Engineer: This site mixes greasy methionine and leucine side chains with charged groups and exposed loop backbone, so a binder has to cover the first without leaving the rest short of polar partners. The target is the probable chemoreceptor glutamine deamidase CheD from Eubacteriales, and the binder is a 121-residue nanobody, numbered sequentially rather than by an antibody scheme.

Target: MNGNSYAVDIAMMKVARAPDQLYSLGLGSCIGVAIYDPKAKIGGLIHILLPSSQGFENGNHVRTKFADSGIMDLVEALLKAGASRVRLKAKMAGGASMFTIKSTSSIHEVGKRNIQSSKDTLKMLGIELVAHDTGGNKGRTIIFDIDTGQLTIKTVDRAVKVI

Starting binder: EVQLVESGGGLVQAGGFLRLSCELRGSVSSTDDMAWFRQAPGKEREFVAGMFGITLILEFVKGRFTISRDNAKSTVYLQMSSLKPEDTAIYFCARFTQVSTGTVTLSKRYWGRGTQVTVSS

Predicted complex (target, then binder):
Amino acid sequence: MNGNSYAVDIAMMKVARAPDQLYSLGLGSCIGVAIYDPKAKIGGLIHILLPSSQGFENGNHVRTKFADSGIMDLVEALLKAGASRVRLKAKMAGGASMFTIKSTSSIHEVGKRNIQSSKDTLKMLGIELVAHDTGGNKGRTIIFDIDTGQLTIKTVDRAVKVI
Amino acid sequence: EVQLVESGGGLVQAGGFLRLSCELRGSVSSTDDMAWFRQAPGKEREFVAGMFGITLILEFVKGRFTISRDNAKSTVYLQMSSLKPEDTAIYFCARFTQVSTGTVTLSKRYWGRGTQVTVSS
């Protein structure tokens, strides 16, 4: 294995350089968003739980758990590390439903809202979402290779997809 | 300075019960964004349950573990029932917060020292 692998836990983010890899062990409704500069070989991964920071201004609420504030913070960290905004590209995975039955479960809506909010935030920031694997009802583990820009997705049934 | 103090671990037989406690000590006012993780020998630390504005819980323990809090005591609980040998691990409390340094805002995660849970067959 060339380079180090770093875990990006729930509600956290990390920036790294090639040949390092970033990974997140899967949860159902959470979204992993990878953003990288393919020329500078600088990339980051964020593990998002909730779609919007609006309504959470009171109390202790970490910004990186939210799609809107977390993706903004990830982009800023990438720029500080030397990435170029115009070269940034994104890939994302996750947002599965935790329930297979209908119902008014907020968990189902959180996954869908995480997907949409992540897409909206990337668009607002002018960052191209070049690939995604979102929704469904299976948990995912993702591995992001900064050197190649590949996002590997493993589901609990051992299926493997690369995007 | 934030300190997390776990307690309530121990040795229990399969099918048994434990309640873990995580007390938030220091100059803190809120039990928001707190979670339980566990780490079995030779494995990575894994998320178990958390309170992040909604309750999240690991699928494997759903229906057996419950997370709750008592803000007056600055304490978060993990109620564990129907314990299995594969639940054996060190259980860690974690708190997630923001740290600002000048113009930079960083997400920070604080860990407790952990409490051992051992489930005998």
């Amino acid at each position: 294995m060339n380079g180090n692998s770093y875990a990006v836990d729930i509600a956290m983010m990390k920036v790294a350089r090639a040949p390092d890899q970033l990974y997140s062990l899967g949860l159902g409704s959470c979204i992993g968003v990878a953003i990288y500069d393919p020329k500078a070989k600088i990339g980051g991964l964020i593990h998002i739980l909730l779609p919007s920071s609006q309504g959470f201004e009171n109390g202790n609420h970490v910004r990186t758990k939210f799609a809107d504030s977390g993706i903004m913070d990830l982009v800023e960290a990438l720029l500080k590390a030397g990435a170029s905004r115009v070269r940034l590209k994104a890939k994302m995975a996750g947002g599965a439903s935790m329930f297979t039955i209908k119902s008014t479960s907020s968990i189902h809506e959180v996954g869908k809202r995480n997907i949409q909010s992540s897409k909206d935030t990337l668009k607002m920031l002018g960052i191209e979402l070049v690939a995604h694997d979102t929704g469904g009802n299976k948990g995912r583990t993702i591995i992001f290779d900064i050197d190649t820009g590949q996002l590997t997705i493993k589901t609990v049934d051992r299926a493997v997809k690369v995007i | 300075e934030v300190q997390l103090v776990e307690s309530g671990g121990g040795l229990v037989q399969a099918g048994g019960f434990l309640r873990l406690s995580c007390e938030l000590r220091g100059s803190v006012s809120s039990t928001d964004d707190m979670a339980w993780f566990r780490q079995a020998p030779g494995k990575e630390r894994e998320f178990v349950a958390g309170m992040f504005g909604i309750t999240l819980i690991l699928e494997f323990v759903k229906g057996r573990f419950t997370i709750s809090r008592d803000n007056a005591k600055s304490t978060v609980y993990l109620q564990m029932s129907s314990l299995k040998p594969e639940d054996t691990a060190i259980y860690f409390c974690a708190r997630f917060t923001q740290v600002s340094t000048g113009t930079v805002t960083l997400s920070k995660r604080y860990w407790g020292r952990g409490t051992q849970v051992t489930v005998s067959s």

Analyst: The structures and binding outcomes here are all predictions, with no experimental measurements behind them. Each step is compared with the parent sequence, meaning the best design so far.

Engineer: In the binder's CDR3, S107 rests against target M12 and T64 and hydrogen-bonds to T64. Would the S107N variant bind better or worse than the parent sequence?

Analyst: Far worse, in the prediction. No reliable pose emerges, so the new contacts are unknown. Asparagine can also hydrogen-bond, but its larger amide may not fit where the hydroxyl sits.

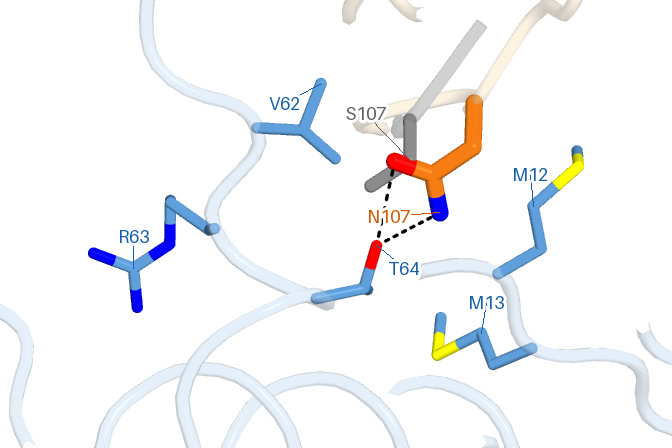
S107N near target M12 and T64, with the old side chain gray, the new one orange and target residues blue. Dashes in these pictures mark polar contacts in a single prediction; the text follows the consensus of the predictions, so the two can differ.

Engineer: D33 in CDR1 forms a salt bridge with target K65, touches H61 and hydrogen-bonds to the V62 backbone. F52 in CDR2 lies against target L49 and K65, with a backbone hydrogen bond to K65. Up, down or flat after D33S with F52L?

Analyst: Predicted binding is sharply down, with no dependable pose. Serine removes the charge and leucine the aromatic ring, and either loss could be responsible.

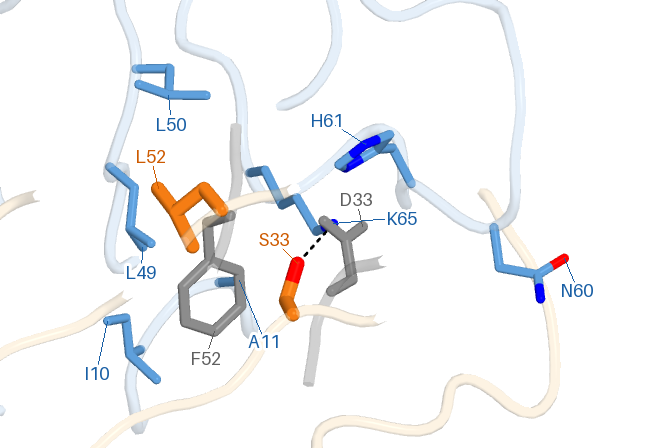
D33S and F52L near target L49, H61 and K65.

Engineer: In CDR3, F96 covers target A11, M12 and V62 and makes a backbone hydrogen bond to N60. Binder Q98 touches target V62 and R63, bonding to the R63 backbone. Is F96S with Q98H likely to be harmful?

Analyst: Yes, it is expected to be very harmful, and the binder's placement becomes uncertain. Serine probably leaves a hydrophobic patch uncovered, while histidine may miss the backbone bond. The effects can't be separated.

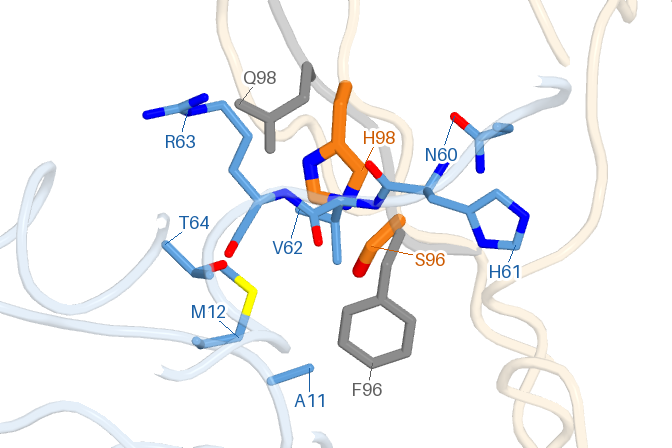
F96S and Q98H, laid onto the parent's pose, near target A11, M12, V62 and R63.

Engineer: Back in CDR2, F52 sits on target L49 and K65, while binder T55 only grazes target I107. What happens to affinity with F52Y and T55F?

Analyst: Computed affinity falls steeply, and there is no trustworthy structure to inspect. The added hydroxyl or the new ring might crowd the interface.

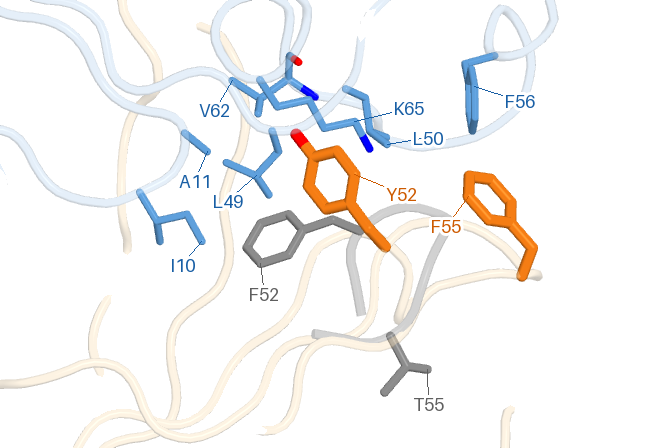
F52Y and T55F, laid onto the parent's pose, near target L49, L50 and K65.

Engineer: In CDR1, S30 brushes target N60, and binder D33 holds the salt bridge to target K65. How does a variant with S30H and D33L compare with the parent sequence?

Analyst: It is modelled as binding far more weakly, without a settled pose. Leucine is roughly aspartate's shape but cannot pair with lysine. That is a plausible cause, though the histidine may contribute.

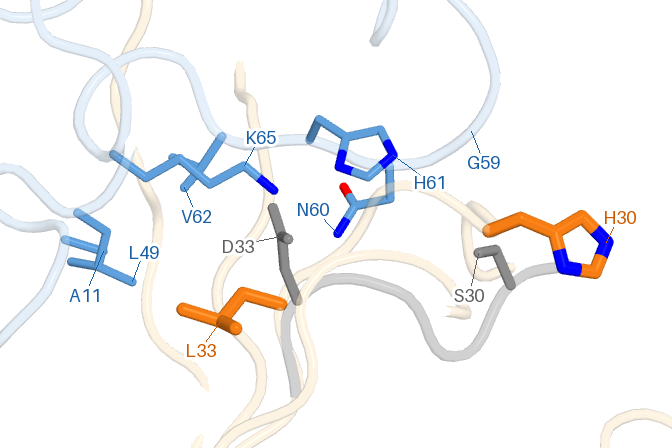
S30H and D33L, laid onto the parent's pose, near target N60, H61 and K65.

Engineer: E59 in CDR2 makes only glancing contact with target M98. Would E59R bind better or worse?

Analyst: Far worse, as predicted, with no clear placement. So slight a contact doesn't explain that. The charge reversal or the longer side chain might disturb the surroundings.

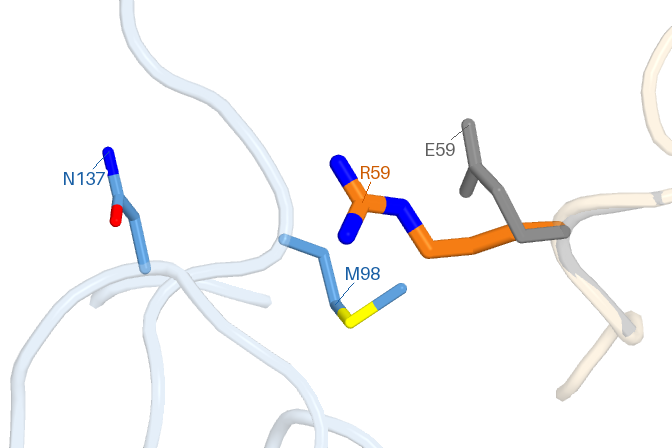
E59R, laid onto the parent's pose, near target M98 and N137.

Engineer: L56 in CDR2 leans on target L49, and binder F96 covers target A11, M12 and V62. Up, down or flat after L56F with F96M?

Analyst: Far down in the prediction, and the pose is unresolved. Both positions stay hydrophobic, which suggests that shape matters at one or both.

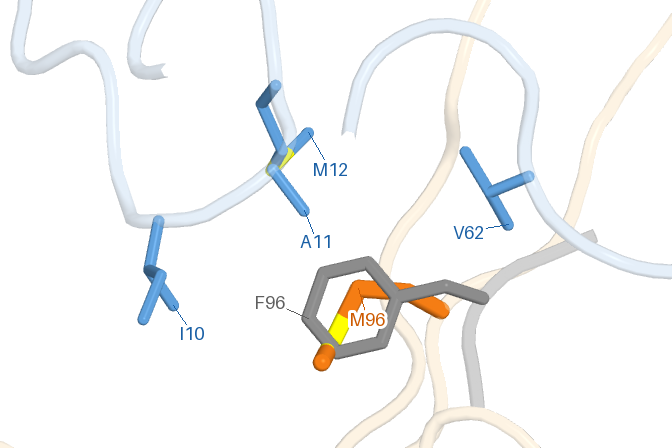
F96M near target I10, A11, M12 and V62.

Engineer: Binder Q98 lies along target V62 and R63 and bonds to the R63 backbone. Is Q98D alone likely to be harmful?

Analyst: Yes, severely so by prediction, with no credible pose. Glutamine's amide can donate a hydrogen bond, whereas aspartate's carboxylate only accepts. A backbone carbonyl partner would probably suit it poorly.

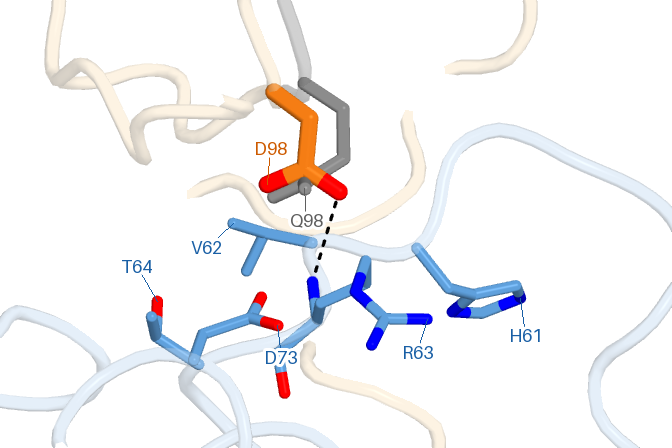
Q98D near target V62, R63 and D73.

Engineer: In CDR3, T97 hydrogen-bonds to target N60, and binder L106 has no consistent target contact. What happens to affinity with T97V and L106I?

Analyst: Predicted affinity rises, and both swaps enter the parent sequence. V97 gives up the hydrogen bond and just skims target N60 and V62, while binder I106 has no steady partner either. The contacts don't explain the gain, though the pair might favor a better loop shape.

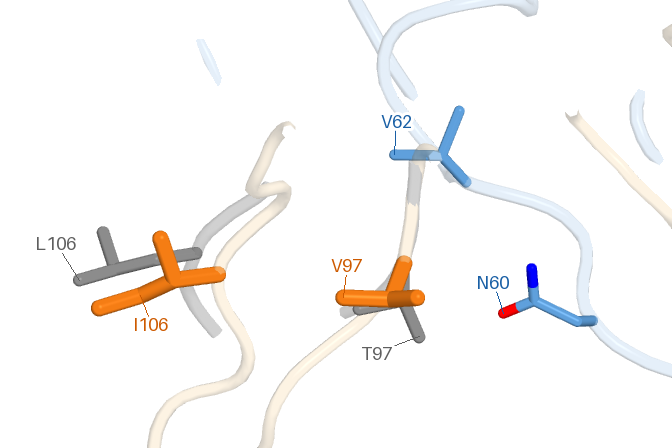
T97V and L106I with target N60 and V62.

Engineer: Binder D33 engages target H61, V62 and K65, and binder E59 grazes target M98. Describe how D33E with E59L binds against this new parent.

Analyst: Far more weakly, according to the prediction, and no firm pose appears. Glutamate keeps the charge but may overshoot its partners. However, the earlier swap at 59 is damaging alone, so the blame can't be pinned on D33E.

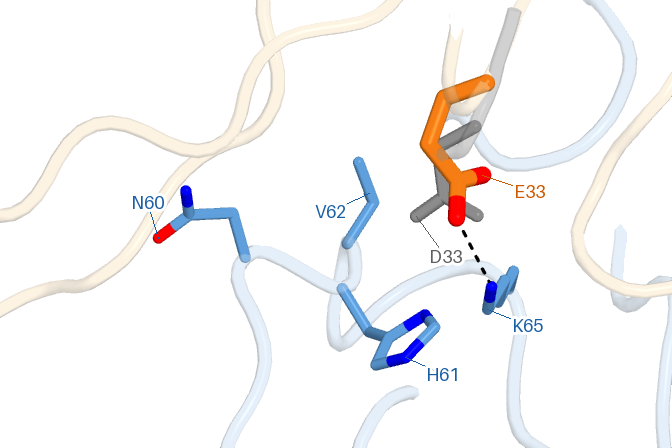
D33E near target H61, V62 and K65.

Engineer: Binder F96 still covers target A11, M12 and V62. Binder S107 now touches target V62 and T64, bonding to T64. Would F96Y with S107P bind better or worse?

Analyst: Far better in the prediction, and both are carried forward. Y96 keeps the old contacts, reaches target I10 and hydrogen-bonds to its backbone. P107 loses serine's bond but nestles against target M12, M13 and T64. Elsewhere, binder Q98 gains contact with target V62, and binder T103 and V104 with target K80. Tyrosine plausibly adds a polar anchor while proline stiffens the loop, but neither swap can take sole credit.

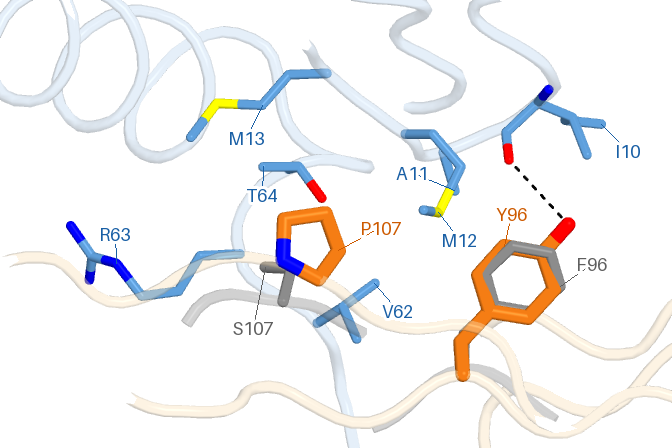
F96Y and S107P near target I10, M12, M13 and T64.

Engineer: G53 in CDR2 lightly touches target F56 and K65, and binder Y96 has that bond to target I10 plus its ring contacts. Up, down or flat after G53M with Y96L?

Analyst: Modelled binding is steeply down. M53 meets target L50, F56, H61 and F66, and binder K62 gains contact with target F99, including a bond to its backbone. But L96 retains only target V62. Binder D33 loses its target H61 contact and V62 bond, and binder F52 its bond to target K65. The added contacts apparently can't repay the lost ones.

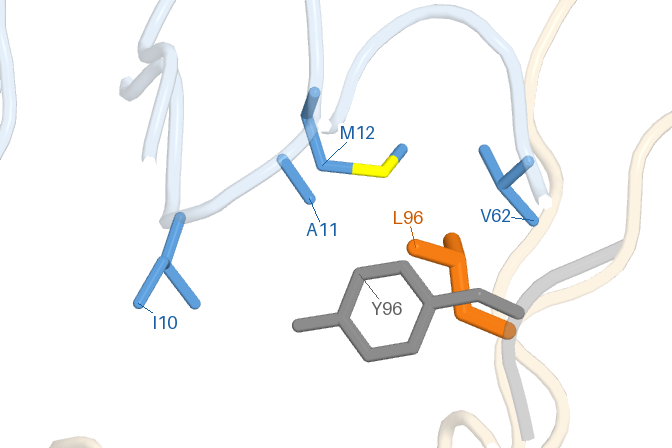
Y96L near target I10, A11, M12 and V62.

Engineer: Binder Q98 still contacts target V62 and R63, with its bond to the R63 backbone. Is Q98N likely to be harmful?

Analyst: No, it is predicted to help, and it joins the parent sequence. N98 keeps those interactions and adds a hydrogen bond to the target H61 backbone, although binder T103 lets go of target K80. The shorter amide seems better spaced for this target loop.

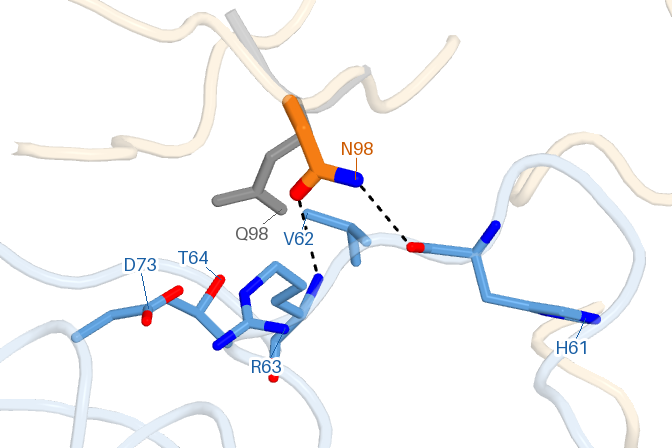
Q98N near target H61, V62 and R63.

Engineer: S29 in CDR1 skims target N60, and binder P107 sits against target M12, M13 and T64. What happens to affinity with S29L and P107V?

Analyst: Computed affinity falls. L29 has no lasting contact, and V107 keeps target M12 and T64 but trades M13 for V62. In CDR1, D32 gains contact with target N60, but T31 leaves target G59 and D33 loses a hydrogen bond to target H61. Either that shift or the loss of proline's rigidity could account for it.

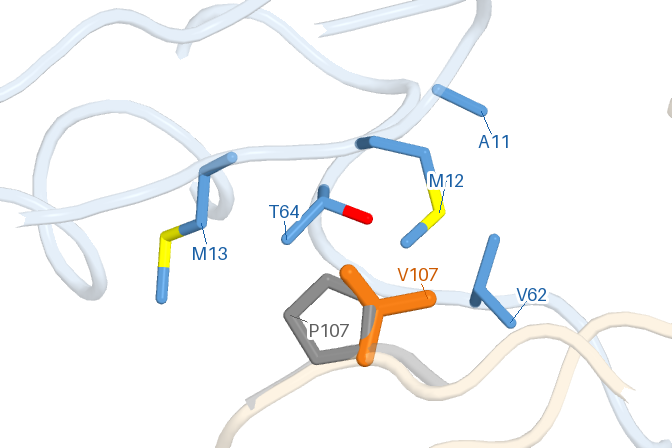
P107V near target M12, M13, V62 and T64.

Engineer: Binder L56 rests on target L49, and binder P107 on target M12, M13 and T64. How does L56I with P107L compare with the parent sequence?

Analyst: It is expected to bind far more weakly, with no well-defined pose. Leucine may be too large at 107, as asparagine may be, though isoleucine's branching at 56 could also matter.

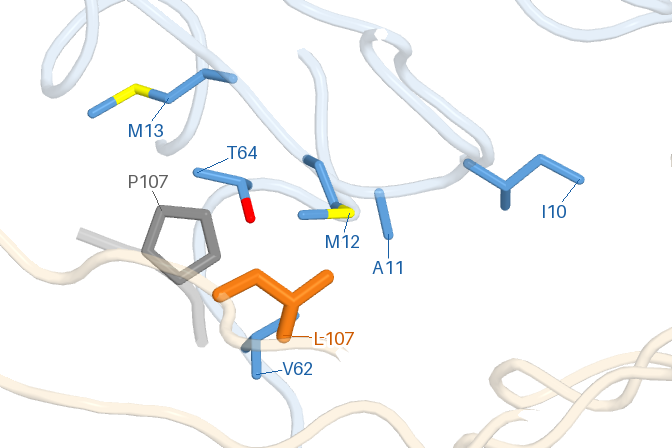
P107L near target M12, M13 and T64.

Engineer: Take binder L56 again, on target L49, together with binder N98, which bonds to the target backbone at H61 and R63. Would L56Y with N98S bind better or worse?

Analyst: Neither. Predicted binding is about the same, so the parent sequence stays. Y56 spreads across target I10, C30 and L49. S98 keeps its contact and bond with target R63 but loses H61 and V62. A gain at one position may offset a loss at the other.

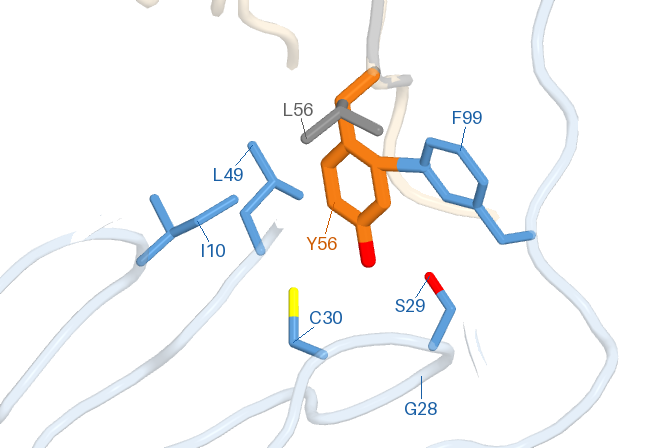
L56Y near target I10, C30 and L49.

Engineer: Binder N98 has those backbone bonds and lies against target V62 and R63. Up, down or flat after N98I alone?

Analyst: Far down, as computed, and the binder can't be placed reliably. Isoleucine's side chain cannot hydrogen-bond, so it probably leaves the target's backbone groups unpartnered.

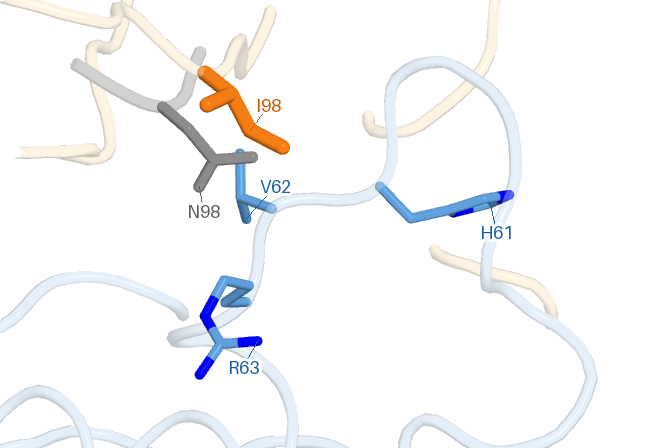
N98I near target H61, V62 and R63.

Engineer: Binder D33 bonds to target H61 and the V62 backbone and pairs with K65. T105 in CDR3 only brushes target M13, R63 and D73. Is D33S with T105Q likely to be harmful?

Analyst: Yes, the predicted harm is large. S33 makes just a hydrogen bond to target K65, and Q105 settles against target R63. Losing the aspartate's network is the likelier cause, though it isn't isolated.

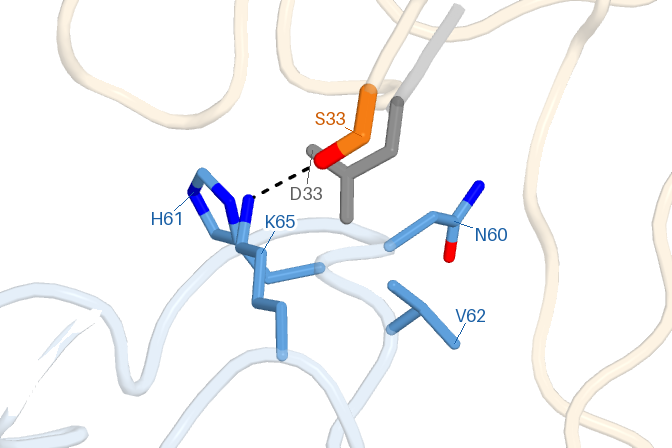
D33S near target H61, V62 and K65.

Engineer: Which design comes out best overall?

Analyst: The one carrying F96Y, T97V, Q98N, L106I and S107P. It is predicted to bind far better than the start, with a well-defined interface.

Final binder: EVQLVESGGGLVQAGGFLRLSCELRGSVSSTDDMAWFRQAPGKEREFVAGMFGITLILEFVKGRFTISRDNAKSTVYLQMSSLKPEDTAIYFCARYVNVSTGTVTIPKRYWGRGTQVTVSS

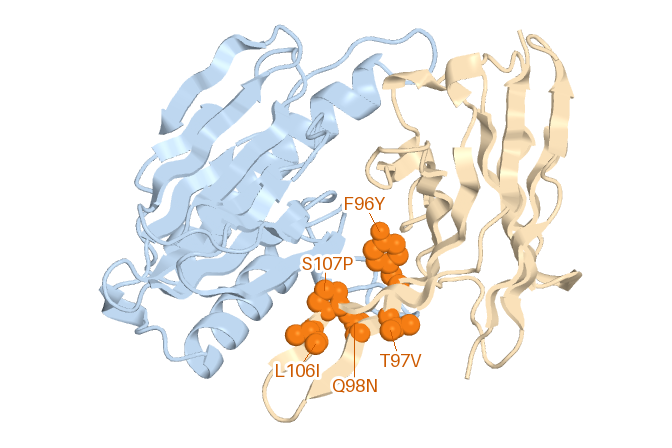
The whole final complex, with the target pale blue, the binder pale orange and side chains that differ from the start as orange spheres.

Engineer: So what does this target want from a binder?

Analyst: The predictions favor a CDR3 that combines hydrophobic cover with hydrogen bonds to the target's backbone. That means tyrosine at 96 over target I10, A11, M12 and V62, together with compact proline at 107 beside target M12 and M13. At 98 they favor a short, neutral hydrogen-bond donor, with asparagine the best tried. V97 and I106 help as a pair, for unclear reasons.

They also favor keeping binder D33 paired with target K65 and binder F52 against target L49 and K65, although neither is ever changed alone. Binder I54 and L56 add hydrophobic cover on target L50 and L49.

The clearest things to avoid are aspartate or isoleucine at 98, asparagine at 107 and arginine at 59. With less certainty, the paired swaps argue against losing the ring at 96, putting branched side chains at 107 or replacing the aspartate at 33.